The surface of Kurthia thioredoxin that the binder covered was made of several loops and parts of the neighbouring helices, with a mix of nonpolar and charged side chains. The binder was a helical minibinder of 91 residues. Every structure here, and every verdict on whether a swap helped, hurt or made no difference, came from computation rather than measurement.

Target sequence: MSILHITNPQQINEQVATNKMVVLNFWATWCGPCRMFAEVLEQLDDNNDDIQVLKVNVDEHPEISEKFDVMGIPHTRVILNNSMYEPLVGHIPLEQLEPMLRSEIDGQ

Starting binder sequence: DDDDIFEFFWRRMQELWERLREALRRGGDGDDVFESFRRFWEEMKEEFEEFEDDEDLRRWFKFFAKRFKIYEKRLRRLRRQRRKGLRRRRR

The two are predicted to dock like this:
């Protein structure tokens, strides 16, 4: 599964409708922790066929980041079965992030 | 490392934002939380002056400053909406 780079909000709705879990990440090139977290997101998406990672570049699409009340980056929203979870802040190691998300998915 | 500064300010900003969101959701007083934002913003400006040559920090501050203005406008609207009606709440 490939990480999808979002250019408009409709793409987010489409992905939420077709995937069990969507992980929506807001980032920018000048954000060092975002680069570290990108590696985690790559592995997450590679390991889990039921998780689609979406990325929004806040410099290229500030209107999307404003819509989601993003105050800083990295900023991540998890959407499971059309329910949006509270934001995840900053870099989170795969060893912490993946079990947390699997627990939510498997608890269905 | 330099990215740790971003994480520190981001984490504190998120904490204040969540407190304000909850206060407004419950119909409470957002002014104390807004003043906490203002103090935090002033502290960050002082830190930013020390790192004026850092392009990444300049971009971070520009991004944050824009978001802070948007938030401030929202808070002012909420204050005006409440000013008229409800300081004597009945049922």
């Amino acid at each position: 599964m490939s990480i999808l780079h979002i250019t408009n909000p409709q793409q987010i709705n489409e992905q939420v409708a077709t995937n069990k879990m969507v992980v929506l990440n807001f980032w920018a090139t000048w954000c060092g922790p975002c680069r570290m977290f990108a590696e985690v997101l790559e592995q997450l998406d590679d390991n889990n066929d039921d998780i689609q990672v979406l990325k929004v570049n806040v410099d290229e699409h500030p209107e999307i980041s404003e819509k989601f009340d993003v105050m800083g980056i990295p900023h991540t929203r998890v959407i499971l079965n059309n329910s949006m979870y509270e934001p995840l802040v900053g870099h989170i190691p795969l060893e912490q992030l993946e079990p947390m998300l699997r627990s939510e998915i498997d608890g269905q | 490392d330099d990215d740790d500064i971003f994480e520190f300010f981001w984490r504190r900003m998120q904490e204040l934002w969540e407190r304000l969101r909850e206060a407004l959701r419950r119909g409470g007083d957002g002014d104390d939380v807004f003043e906490s934002f203002r103090r935090f913003w002033e502290e960050m400006k002082e830190e930013f002056e020390e790192f004026e040559d850092d392009e990444d920090l300049r971009r971070w501050f520009k991004f944050f400053a824009k978001r802070f203005k948007i938030y401030e406008k929202r808070l002012r609207r909420l204050r005006r909406q409440r000013r008229k009606g409800l300081r004597r709440r009945r049922r």

Each mutant was built on, and compared with, the best design up to that point, called the working design.

The first mutant combined p.Glu49Arg in helix 2 with p.Arg59Lys and p.Arg67Asn in helix 3. The starting binder could not be placed reliably on the target, so the old residues had no contacts to assign. Basically, these swaps pushed predicted binding upward, and all were kept. Lys59 now rested on target Trp30 and Asn67 on target Met71, while Arg49 made no lasting contact. The helix 3 swaps seemed the likelier contributors, though none was tested alone.

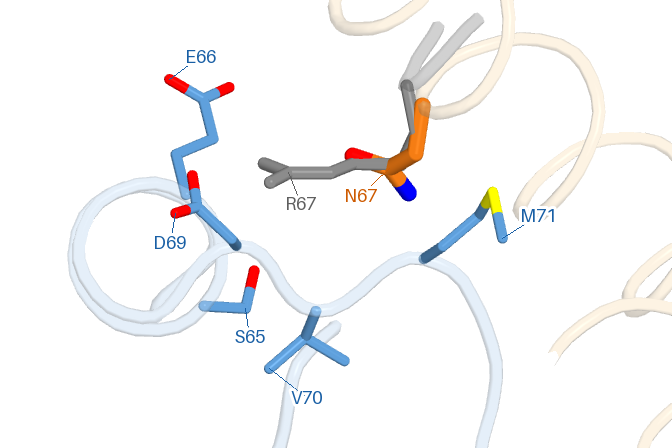
The p.Arg67Asn swap, with the old side chain in gray, the new one in orange, and target Ser65, Glu66, Asp69, Val70 and Met71 in blue. The close-ups each come from a single predicted structure, whose polar contacts are dashed; a bond that most other predictions lack is treated as absent in the text.

Next came p.Trp10Asn in helix 1, with p.Trp60Met and p.Lys66Arg in helix 3. Trp10 had covered target Met71, Gly72, Ile73 and Val89 and hydrogen-bonded to the Pro74 backbone. Trp60 had lain against target Trp30 and bonded to the Ile73 backbone, while Lys66 had no regular partner. The mutant's predicted affinity, set against the working design, came out ahead, and the swaps were carried forward. Asn10 grazed target Ile73, Met60 stayed on Trp30, and Arg66 reached Pro62. The binder also shifted: its Phe6 met target Trp30 and its Gln14 met Gly72, while its Phe64 loosened from Met71 and its Tyr71 left Asp69. Removing two bulky tryptophans may have let the helices settle better.

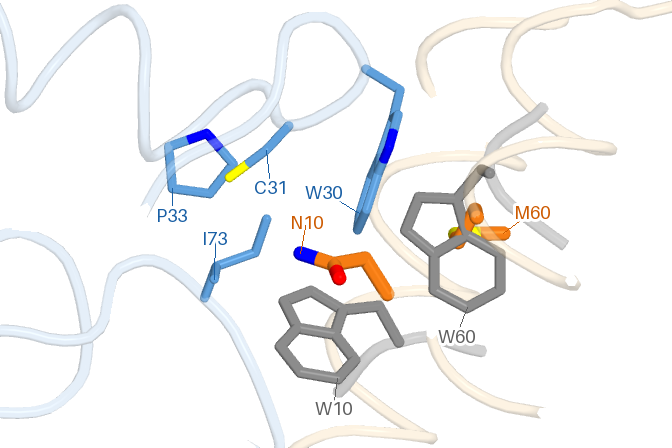
The p.Trp10Asn and p.Trp60Met swaps near target Trp30, Cys31, Pro33 and Ile73, with the old binder laid onto the new pose.

Another mutant carried p.Glu7Tyr in helix 1, with p.Asp56Ser and p.Phe64Leu in helix 3. Glu7 had brushed target Pro33, Asp56 had leaned on Trp30, and Phe64 had skimmed Met71. Were the binder to take on these swaps, the predicted result would be a loss of binding, so they were dropped. Leu64 pressed against target Met71, but Tyr7 only grazed Pro33, Gly90 and His91, and Ser56 scarcely reached Trp30. Binder Gln14 also left target Gly72. The losses perhaps outweighed the gain.

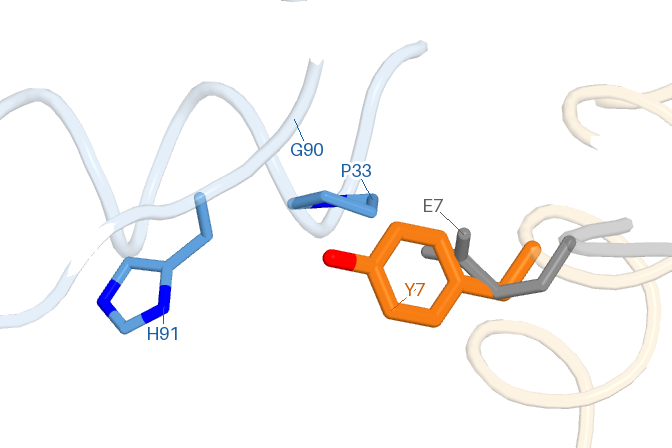
The p.Glu7Tyr swap near target Pro33, Gly90 and His91, with the old binder laid onto the new pose.

The swap p.Gln14Leu changed a helix 1 residue that lay against target Gly72 and Val89. With it, the binder was predicted to hold the target more firmly, and the mutant became the working design. Leu14 kept those neighbours and added target Met71. Leucine probably suited this greasy patch because it could be buried without the cost of stripping water from a polar amide.

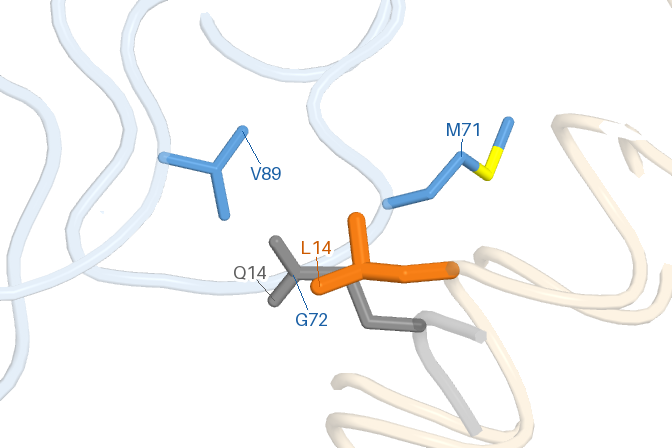
The p.Gln14Leu swap near target Met71, Gly72 and Val89, with the old binder laid onto the new pose.

In helix 3, p.Tyr71Leu replaced a tyrosine that had no persistent contact with the target. Basically, the swap pushed computed binding upward, and it was retained. Leu71 found no consistent partner at this stage either, and binder Phe63 lost its contact with target Ile73. The contacts did not explain the gain.

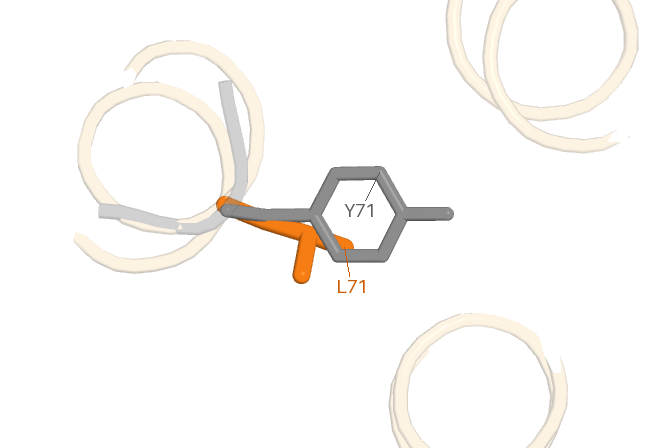
The p.Tyr71Leu swap, with no target residue near enough to be drawn.

The following mutant joined p.Asn10Asp, p.Leu14Phe and p.Lys59Tyr. By now Asn10 sat on target Gly72 and hydrogen-bonded to the Ile73 backbone, Leu14 covered target Met71, Gly72 and Val89, and Lys59 lay along target Trp30 and Asp59. Its modelled affinity came out far behind that of the working design. Asp10 lost the hydrogen bond, Phe14 kept only target Val89, and Tyr59 merely brushed Trp30. Binder Met13 also came off target Met71. Unlike asparagine, a charged aspartate cannot donate a hydrogen bond, which may have mattered, as may the bulk of the new rings.

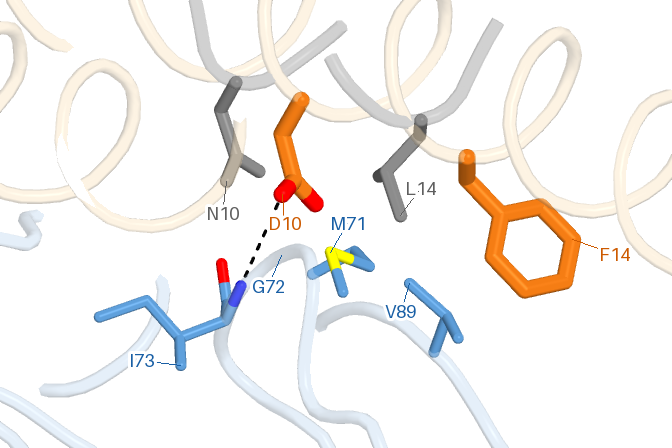
The p.Asn10Asp and p.Leu14Phe swaps beside target Met71, Gly72, Ile73 and Val89.

The swap p.Glu7Met revisited a glutamate that by then had no stable target contact. Were the binder to adopt it, the expected result would be essentially no change in binding, and the working design stood. Met7 did settle against target Pro33, but that extra contact apparently added little.

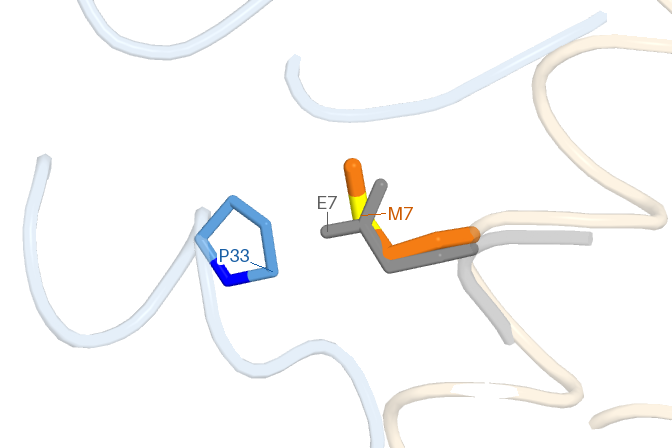
The p.Glu7Met swap beside target Pro33.

Then p.Phe6Trp, p.Leu14Met and p.Arg66Tyr were tried together. Phe6, in helix 1, had nestled among target Trp30, Cys31, Pro33 and Ile73, Leu14 had spanned Met71, Gly72 and Val89, and Arg66 had rested on Pro62. With these swaps, the modelled binder held the target far less firmly, and they were discarded. Trp6 lost target Ile73 and Met14 kept only Val89, although Tyr66 stayed on Pro62 and hydrogen-bonded to Glu66. Elsewhere, binder Phe63 left target Gly72, binder Ile70 left target Met71, and binder Asn67 lost a hydrogen bond to the target Val70 backbone. Such scattered losses suggested that the new side chains had disturbed the overall fit.

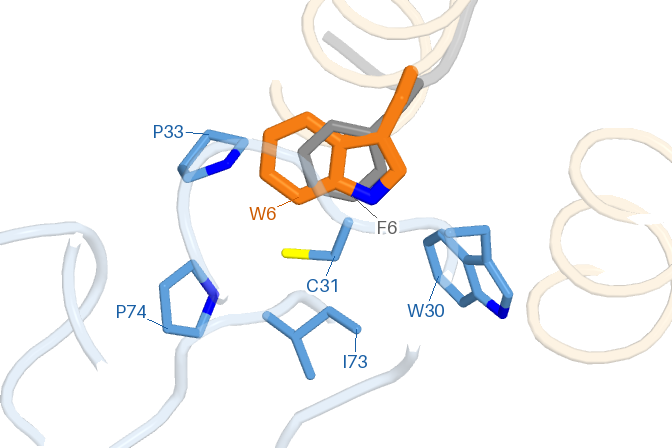
The p.Phe6Trp swap among target Trp30, Cys31, Pro33, Ile73 and Pro74.

The swap p.Asp56Gln altered a residue that leaned on target Trp30. Basically, it pushed predicted binding nowhere much, and Asp56 stayed. Gln56 gave up that contact for a hydrogen bond to target Thr29, seemingly a fair trade.

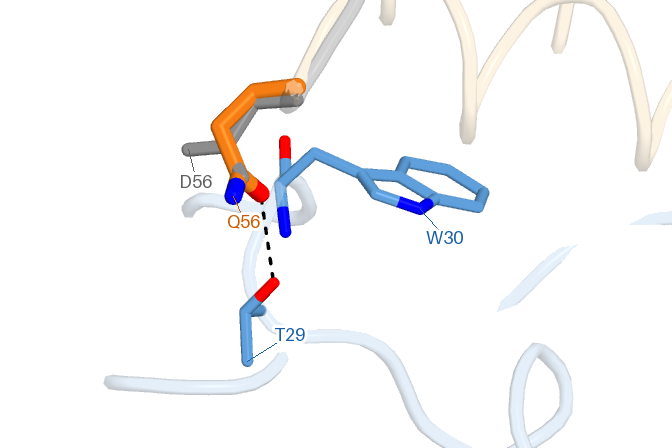
The p.Asp56Gln swap beside target Thr29 and Trp30.

The next mutant brought together p.Leu14Lys, p.Met60Leu and p.Arg66Ile. Leu14 had occupied the patch around target Val89, Met60 had touched Trp30, and Arg66 had touched Pro62. Its computed affinity, set against the working design, came out far behind. The binder could no longer be placed with confidence, so no new contacts could be read. A charged lysine facing a nonpolar patch was a plausible cause, but the other swaps could not be excluded.

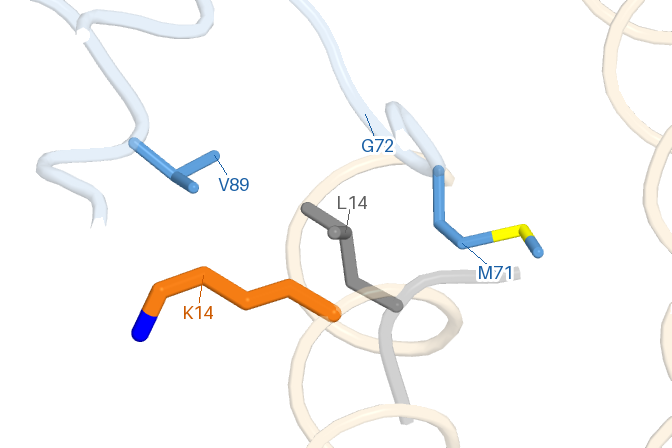
The p.Leu14Lys swap with target Met71, Gly72 and Val89.

On its own, p.Asn10Arg replaced the asparagine that sat on target Gly72 and bonded to the Ile73 backbone. Were the binder to take it on, the result would be a large predicted loss of binding, so Asn10 remained. Arg10 still touched target Gly72 but lacked the hydrogen bond. Binder Leu14 also left target Val89, and binder Asn67 lost its bond to target Val70. Arginine was probably too long for a site so near the target's main chain.

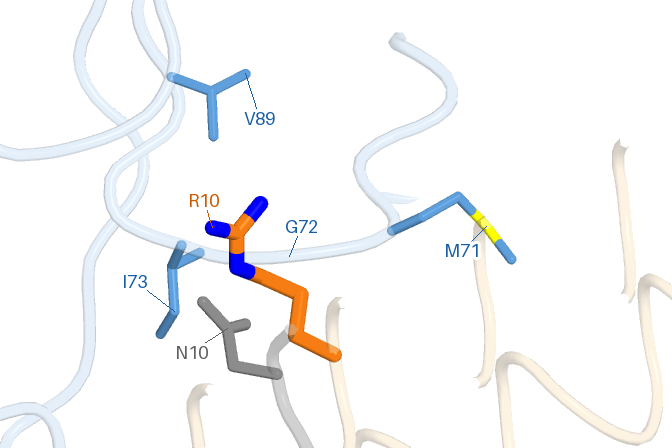
The p.Asn10Arg swap near target Met71, Gly72, Ile73 and Val89.

A helix 3 mutant combined p.Met60Leu, p.Ile70Met and p.Arg74Gln. Met60 had contacted target Trp30, Ile70 had lain against target Glu66 and Met71, and Arg74 had formed a salt bridge with target Asp69. With these swaps, the binder was expected to hold the target much less firmly, and none was kept. Leu60 still reached target Trp30, but Met70 retained only Glu66, and neutral Gln74 had no lasting partner. Binder Leu14 and Lys59 also lost target Met71 and Asp59, respectively. The broken salt bridge may have contributed, though p.Met60Leu had now appeared in two poorly faring mutants and was also suspect.

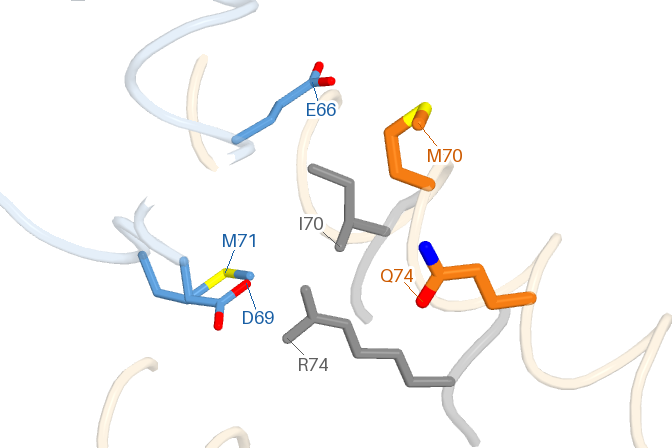
The p.Ile70Met and p.Arg74Gln swaps beside target Glu66, Asp69 and Met71.

In helix 1, p.Phe6Tyr, p.Asn10Phe and p.Leu14Gly came as a set. Phe6 had sat among target Trp30, Cys31, Pro33 and Ile73, Asn10 had bonded to the Ile73 backbone, and Leu14 had covered Met71, Gly72 and Val89. Basically, the set pushed modelled binding sharply downward, and it was rejected. Tyr6 kept target Trp30 and bonded to the Ile73 backbone, but left Cys31 and Pro33. Phe10 touched only target Gly72, and Gly14 held nothing. Binder Met13 lost target Met71, and binder Asn67 lost its bond to Val70. Glycine offers no side chain and tends to weaken helices, so it likely shared the blame.

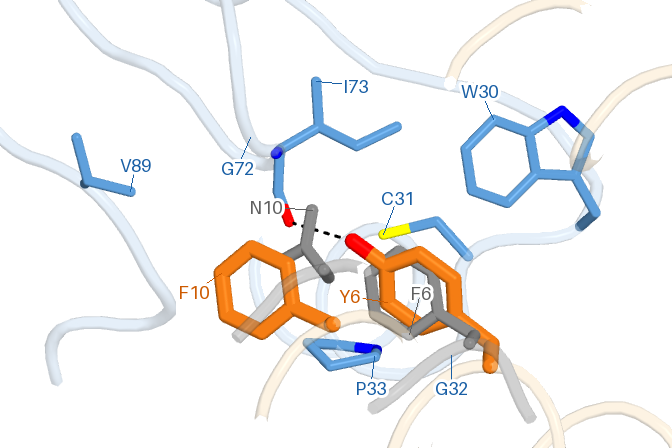
The p.Phe6Tyr and p.Asn10Phe swaps with target Trp30, Cys31, Gly32, Pro33, Gly72, Ile73 and Val89.

Farther along helix 1, p.Trp17Phe changed a residue that lay against target Asp69 and Met71. The mutant's predicted affinity came out ahead, and it became the working design. Phe17 kept only target Met71, which binder Ile70 no longer touched. The smaller, wholly nonpolar ring may have fitted the methionine without crowding the charged aspartate, though the contacts alone did not account for the gain.

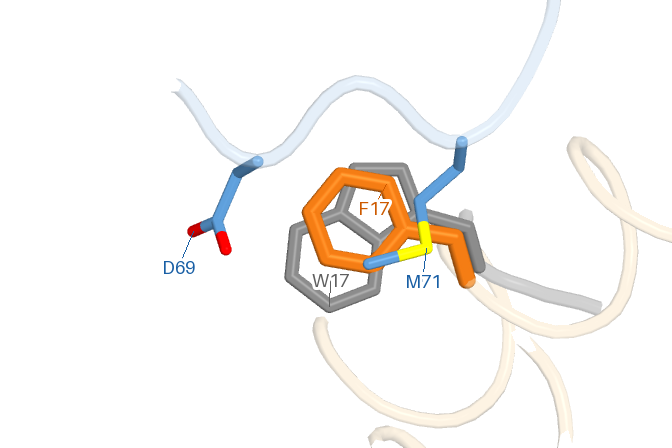
The p.Trp17Phe swap beside target Asp69 and Met71.

Another mutant placed p.Asp1Ser and p.Gly30Val in binder loops and p.Glu50Pro in helix 2. None of the old residues had steadily touched the target. Were the binder to accept these swaps, the computed result would be a loss of binding, so they were set aside. The new residues made no regular contacts either. The cost may have lain in the binder's own fold, since proline disrupts helices and valine cannot make some turns that glycine can.

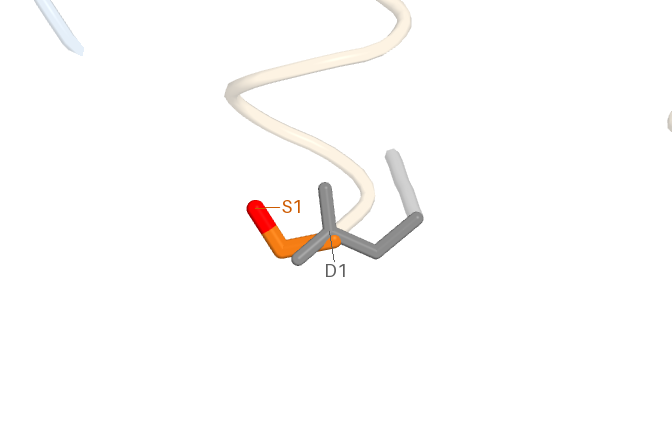
The p.Asp1Ser swap, with no target residue close enough to appear.

The swaps p.Phe63Asp, p.Asn67Leu and p.Leu71Met ran along one face of helix 3. Phe63 had contacted target Trp30, Val58, Met71 and Gly72. Asn67 had bonded to the backbone of target Val70 and Met71, and both it and binder Leu71 had rested on that methionine. With these swaps, the binder was predicted to hold the target far less firmly, and the working design stood. No reliable placement emerged. Putting a charge in a nonpolar site and removing a hydrogen-bonding amide could each have contributed.

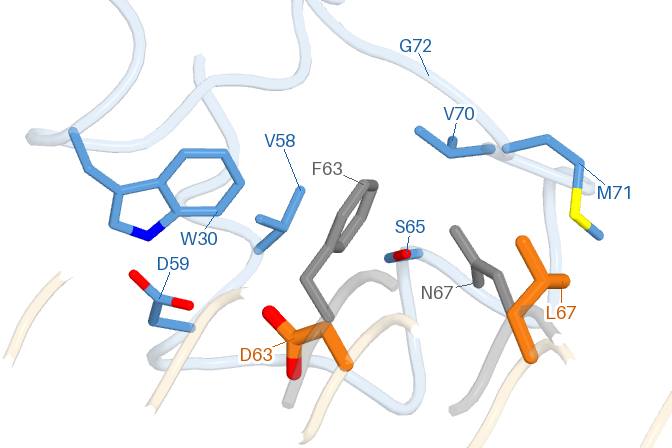
The p.Phe63Asp and p.Asn67Leu swaps near target Trp30, Val58, Asp59, Ser65, Val70, Met71 and Gly72, with the mutant laid onto the earlier design's pose.

The best design overall was the one reached with p.Trp17Phe, which also carried p.Trp10Asn, p.Gln14Leu, p.Glu49Arg, p.Arg59Lys, p.Trp60Met, p.Lys66Arg, p.Arg67Asn and p.Tyr71Leu. Its predicted binding was far better than that of the start, and its interface was modelled with confidence.

Final binder sequence: DDDDIFEFFNRRMLELFERLREALRRGGDGDDVFESFRRFWEEMKEEFREFEDDEDLRKMFKFFARNFKILEKRLRRLRRQRRKGLRRRRR

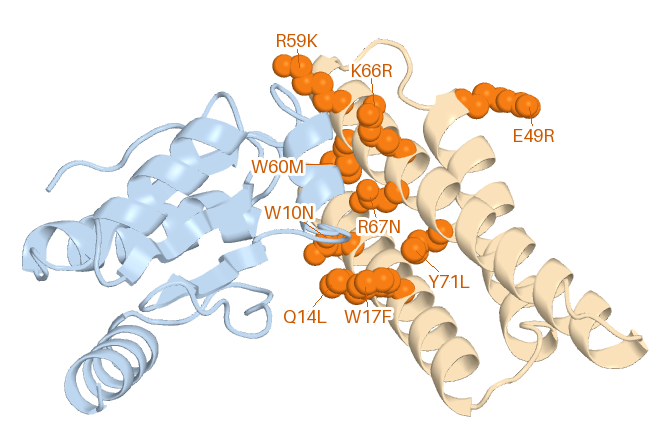
The whole final complex, with the target in pale blue, the binder in pale orange, and the side chains that differ from the start as orange spheres.

The predictions favored a binder whose helices 1 and 3 covered target Trp30 and Met71 with mostly nonpolar side chains. Binder Phe6, Met60 and Phe63 gathered around the tryptophan, flanked by Asp56 and Lys59. Binder Met13, Leu14, Phe17, Phe63 and Leu71 surrounded the methionine, and single swaps supported leucine at 14 and 71 and phenylalanine at 17. Short amides at binder positions 10 and 67 hydrogen-bonded to the target backbone between Val70 and Ile73. Around this core, binder Asp3, Arg66 and Arg74 formed salt bridges with target Arg35, Glu66 and Asp69, respectively, though their worth was never tested separately. Binder position 7 tolerated methionine, and 56 tolerated glutamine.

The clearest thing to avoid was arginine at binder position 10. On the weaker evidence of combined swaps, the predictions also disfavored larger rings at 6, aspartate or an aromatic ring at 10, replacing Leu14, leucine at 60, a charge at 63, losing Asn67 or Arg74, and proline within a helix. Overall, they favored side chains sized to fit each patch, with the backbone hydrogen bonds intact, over simply adding contacts.